The target was Co-chaperone DjlA N-terminal domain-containing protein.

Target sequence: MIQSLQRKLQDMMAPGEAPEKAEPTLALATAVLLFEVARADYRLEEAEEVRLGEILAERFDLPEGEVAALVRRARGETETAVDHHRFVRQVRDGCDYRERCELVRLMWSLALSDGHKDALEEHRIRRLAELLHVSHGDFIRAKLSEEGERSG

Starting binder sequence: SNFMKTIKWEVDEIIFIVRFVSKKYVEFAVRNKESGIVKALQMPKKDALKFLNGDKVNYPSFKKTFGGSLSEEEMKLLIKIFAELAKKLLQ

All structures and binding effects were predicted from computer-generated models of the interface, and none was measured.

## R19->L

The R19->L variant was predicted to be a far worse binder than the parent sequence. In the binder's second strand, R19 had formed a salt bridge with target E66, whereas the leucine variant could not be placed reliably on the target. Leucine has no charge or hydrogen-bonding side-chain group, so this site probably needed a polar residue. The swap was dropped.

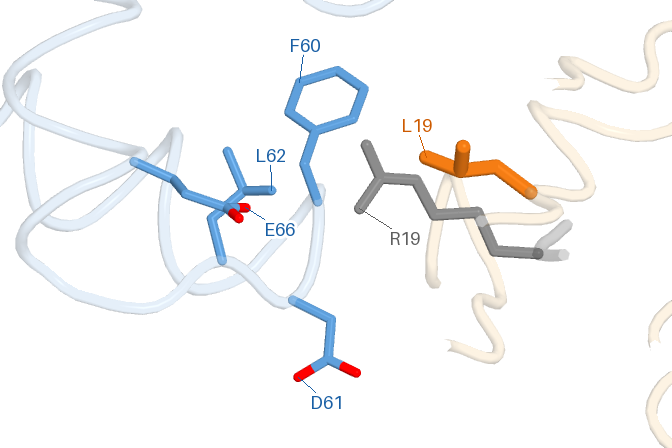
R19->L near target F60, D61, L62 and E66, with the old side chain gray, the new one orange and target residues blue. Here and below, any dashes link polar atoms that lie close in one sampled model; the discussion ignores those that don't recur across predictions.

## V21->A/K23->E

With V21->A/K23->E, predicted binding weakened sharply. Binder V21, in the second strand, had rested against target L26 and F60, while K23, in the following loop, had paired with target D96 and contacted E99. No dependable binding arrangement emerged. A glutamate facing two acidic residues could cause repulsion, but this variant did not separate that effect from the shortening of the valine. Neither swap was kept.

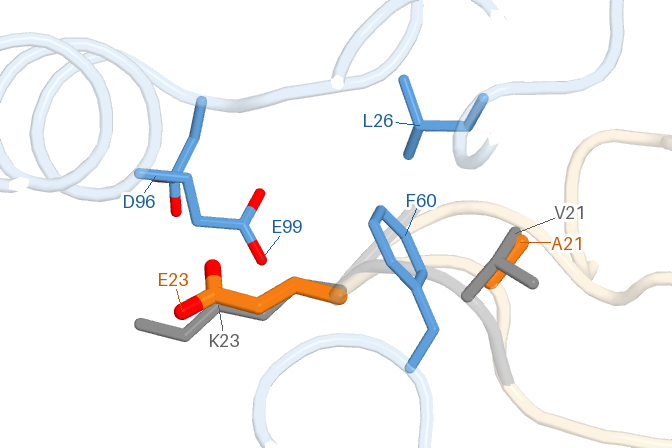
V21->A/K23->E laid onto the earlier design's pose, with target L26, F60, D96 and E99.

## K23->S

Following K23->S, the complex was predicted to be more stable. Serine gave up the salt bridge to target D96 but formed hydrogen bonds with both D96 and E99, and the backbone bond to E99 remained. A short hydroxyl side chain may have suited this acidic patch better than a long, flexible lysine. Meanwhile, binder R19 exchanged its salt bridge for a hydrogen bond to the backbone of target F60. This variant became the parent sequence.

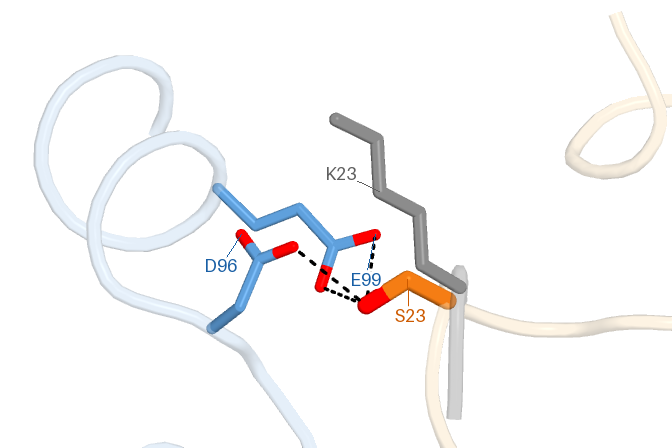
K23->S beside target D96 and E99.

## K24->W

The modelled grip of the K24->W variant stayed about the same. The binder's loop lysine had lain against target G94, C95 and D96, and tryptophan extended that contact to D93. The large ring brought no clear benefit, perhaps because this largely polar surface offered little hydrophobic burial. K24 was retained.

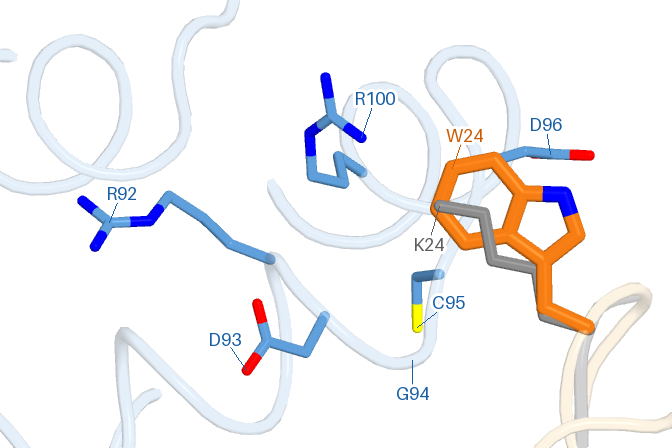
K24->W alongside target D93, G94, C95 and D96.

## S23->K/K24->R

The S23->K/K24->R variant was expected to bind far worse than the parent sequence. It removed the serine that bonded to target D96 and E99 and replaced the lysine lying along target G94 to D96, and the resulting complex could not be modelled with confidence. Because the starting binder had accommodated K23, arginine at 24 may have added to the damage. Both swaps were discarded.

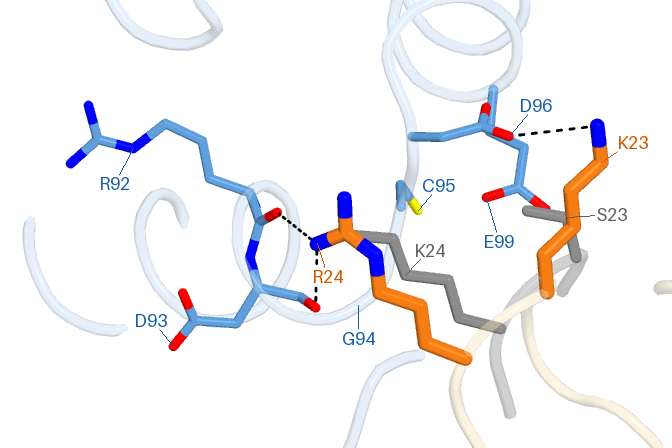
S23->K/K24->R near target D93, G94, C95, D96 and E99.

## K64->H

With K64->H, predicted binding held steady. Neither residue, in the binder's second helix, touched the target consistently in this comparison, which probably explained the lack of effect. The parent sequence was unchanged.

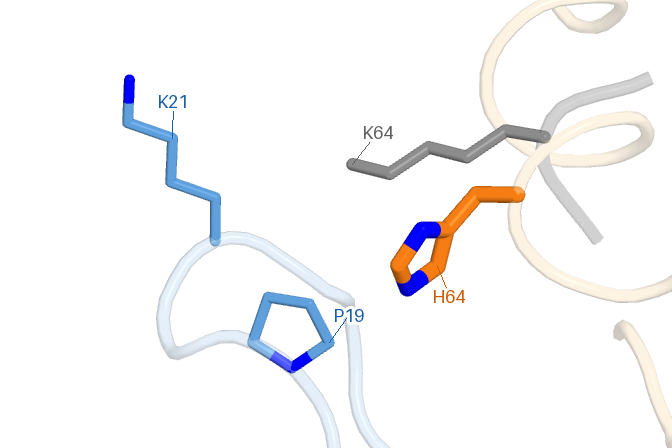
K64->H with target P19 and K21.

## E13->D/A40->P

Following E13->D/A40->P, the computed stability of the complex rose. In the binder's fourth strand, A40 had only grazed target T25, whereas proline packed against it. In an earlier loop, the shorter D13 drew back from target Q10, and neighbouring binder D12 gained a hydrogen bond to target Q6. Closer packing or the adjusted loop could have helped, but neither swap was tested alone. Both entered the parent sequence.

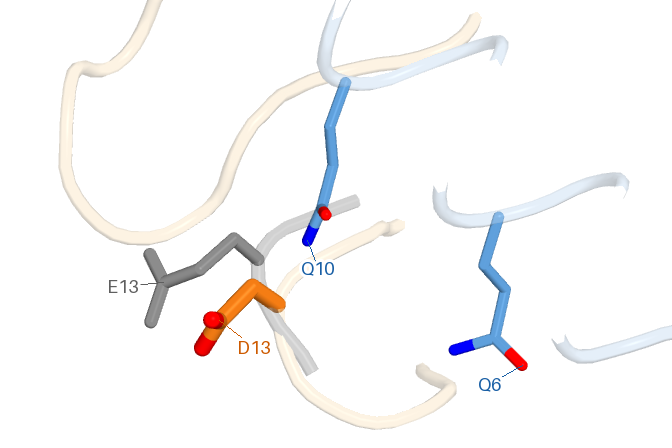
The E13->D swap beside target Q6 and Q10.

## Y25->S/Q42->Y

The predicted grip of the Y25->S/Q42->Y variant loosened greatly. Binder Y25, in the third strand, had covered target D93 and G94. Q42, in the fourth, had touched target T25 and hydrogen-bonded to the backbone of L26. The variant had no reliable placement on the target. A rigid aromatic ring may have fitted poorly in place of the glutamine amide, although the two swaps were confounded here. Neither was carried forward.

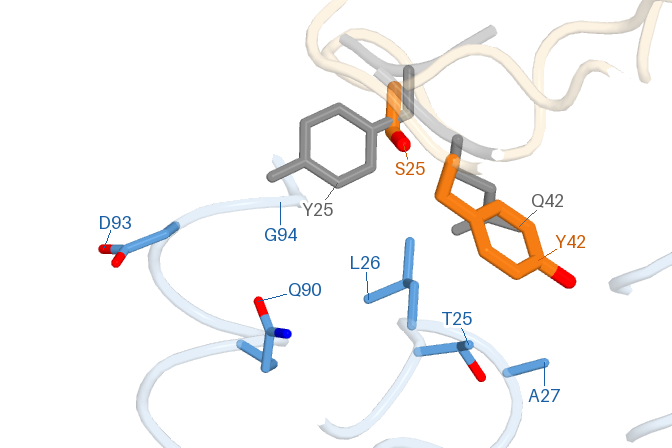
Y25->S/Q42->Y near target T25, L26, Q90, D93 and G94.

## M4->F

The M4->F variant was predicted to bind about as well as the parent sequence. Methionine, in the binder's N-terminal loop, had made no consistent target contact in the parent, while phenylalanine reached target R59 and F60. Contacts from a potentially mobile chain end may have been worth little. M4 stayed.

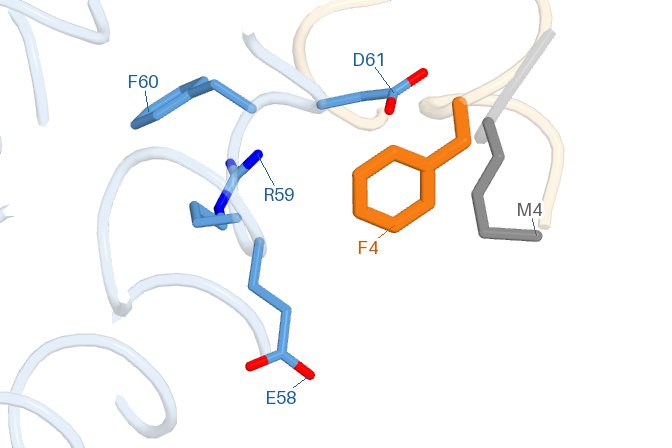
M4->F beside target R59 and F60.

## I14->L/E73->S

With I14->L/E73->S, modelled binding was essentially unchanged. In the binder's second strand, leucine touched target Q6 and L9 as well as Q10, which isoleucine had contacted. In its third helix, serine met target M1 as glutamate had. Both sites appeared to allow some variation in side chain, and the swaps were not adopted.

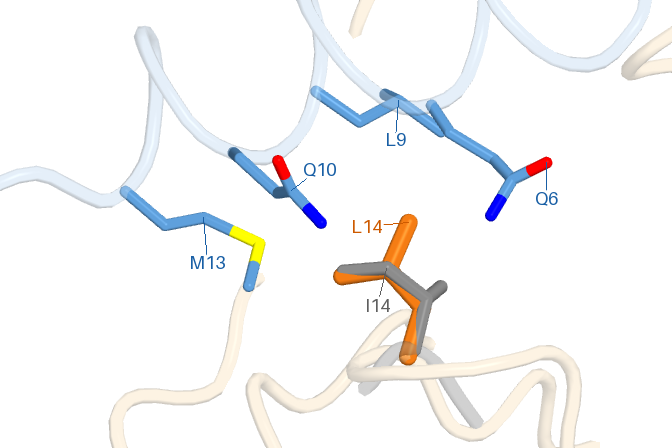
The I14->L swap against target Q6, L9 and Q10.

## Y25->S

Following Y25->S, the complex was predicted to be about equally stable. Serine lost tyrosine's contact with target D93 and only brushed G94, so the aromatic ring appeared dispensable. This implicated Q42->Y, alone or in combination, in the earlier result for Y25->S/Q42->Y. The parent sequence kept its tyrosine.

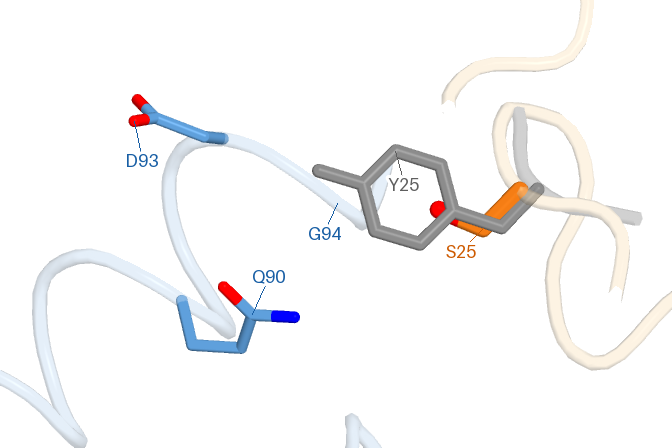
Y25->S near target D93 and G94.

## Y25->I

The computed grip of the Y25->I variant tightened. Isoleucine packed against target G94 but no longer reached D93, so added contacts did not explain the gain. Its branched side chain favors strand conformations and may have fitted over the glycine more neatly than either bulky tyrosine or small serine. This variant became the parent sequence.

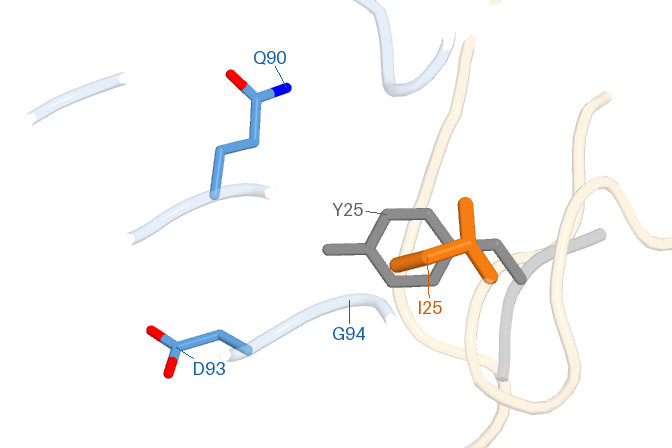
Y25->I near target Q90, D93 and G94.

## S69->G

The S69->G variant was expected to bind about as well as the parent sequence. This binder loop residue hydrogen-bonded to target K8 through its backbone, and glycine preserved that bond, suggesting that the side chain mattered little. Binder N32 and S35 gained bonds to the target backbone and binder K39 lost contact with target M12, with no net effect. S69 was retained.

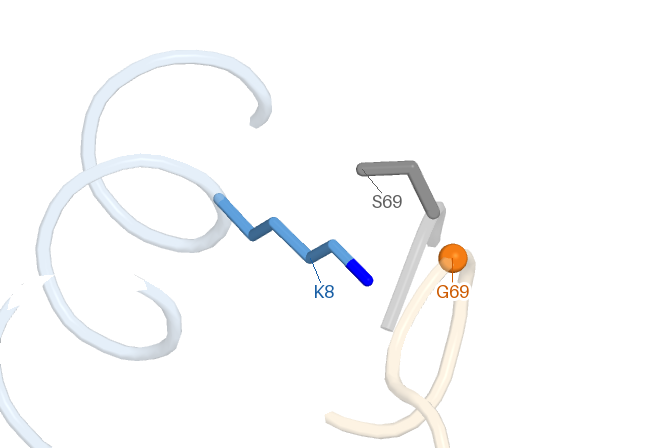
S69->G beside target K8.

## M4->F/K39->Y

With M4->F/K39->Y, predicted binding stayed level. Binder F4 again reached target R59. In the fourth strand, K39 had touched target M12, whereas tyrosine hydrogen-bonded to the M12 backbone and packed against M12, M13 and P19. Binder I14 lost its contact with target Q6, but the contacts did not clearly explain why the broader interface brought no gain. Neither swap was kept.

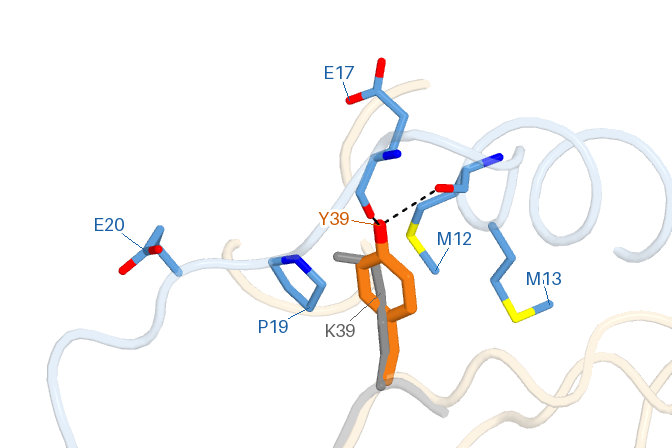
The K39->Y swap among target M12, M13 and P19.

## D13->K/L77->E

Following D13->K/L77->E, the modelled complex was about as stable as before. Binder D13, which hydrogen-bonded to target Q10 in this parent, gave way to a lysine that simply leaned against it. In the binder's third helix, glutamate kept leucine's contacts with target M1 and L5 but lost I2. Its methylene groups may have supplied enough nonpolar surface at this site. The parent sequence was unchanged.

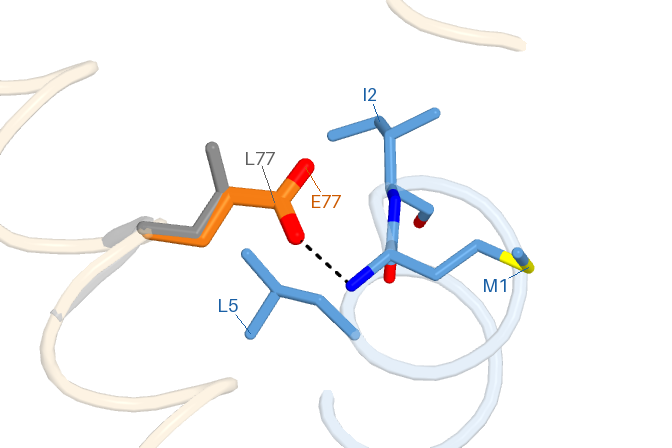
The L77->E swap beside target M1, I2 and L5.

## I37->V

The predicted grip of the I37->V variant neither tightened nor loosened. Valine, in the binder's fourth strand, still packed against target M13 but no longer reached P15, suggesting that the latter contact contributed little. I37 stayed.

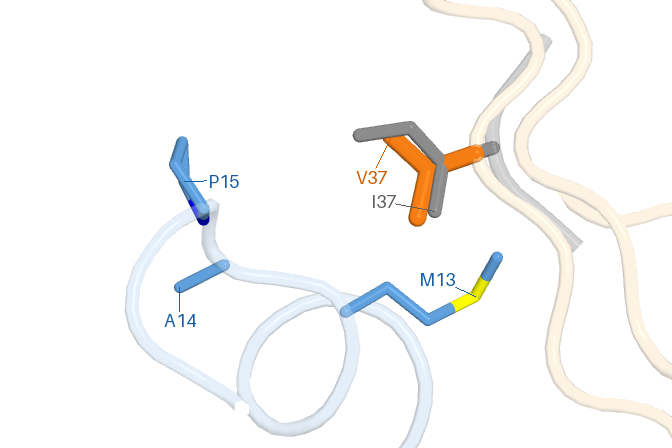
I37->V near target M13 and P15.

## N2->R/V21->A

The N2->R/V21->A variant was predicted to bind comparably to the parent sequence. Binder position 2, in the N-terminal loop, had no lasting target contact with either residue. A21 preserved valine's packing on target L26 and its backbone bond to R59, while binder R19 returned to its salt bridge with target E66. This tolerance of alanine made K23->E the likelier cause of the V21->A/K23->E result, although the parents differed. Neither swap was adopted.

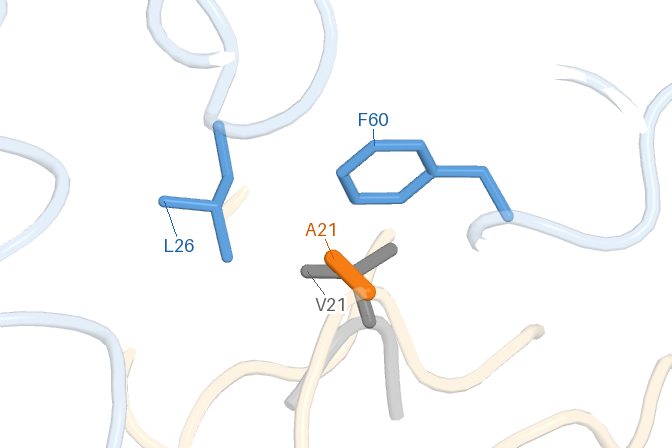
The V21->A swap near target L26 and F60.

## Overall best design

The best design carried E13->D/K23->S/Y25->I/A40->P and was predicted to bind far better than the starting binder.

Final binder sequence: SNFMKTIKWEVDDIIFIVRFVSSKIVEFAVRNKESGIVKPLQMPKKDALKFLNGDKVNYPSFKKTFGGSLSEEEMKLLIKIFAELAKKLLQ

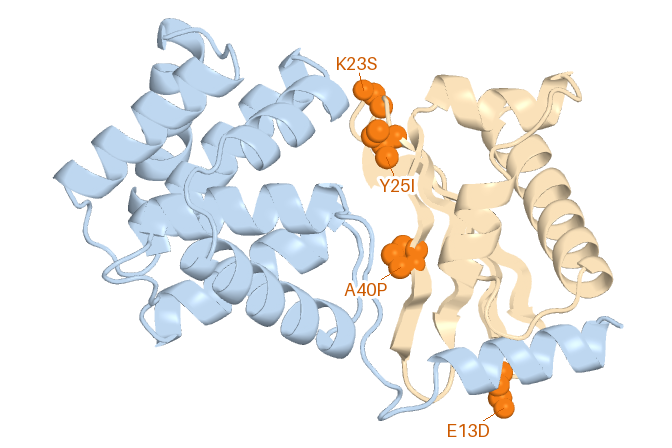
The final complex, with the target pale blue, the binder pale orange and side chains that differ from the start as orange spheres.

## What the predictions favored

The modelled interface paired the target's N-terminal helix with mostly hydrophobic binder residues. Binder I14, F16, V30 and I37 covered target L9 and M13 between them, while L70, L77 and L78 met target L5 and binder E74 formed a salt bridge with target K8. Several of these were never varied, so their importance rested on contacts alone.

At the target's acidic D96 and E99, the predictions favored a small hydrogen-bonding serine at binder position 23. Beside target G94, they favored a branched aliphatic isoleucine at position 25. They also favored D13 and P40 as a pair, near target Q10 and T25, and supported keeping R19 and Q42, whose long polar side chains could bond to the target backbone.

The predictions argued against leucine at binder position 19 and, less directly because these came in paired swaps, against glutamate at 23, tyrosine at 42 and the combination of K23 with R24. Aromatic side chains at 4, 24 and 39 added contacts without improving predicted binding, so the models favored local fit and suitable polar chemistry over a larger contact surface.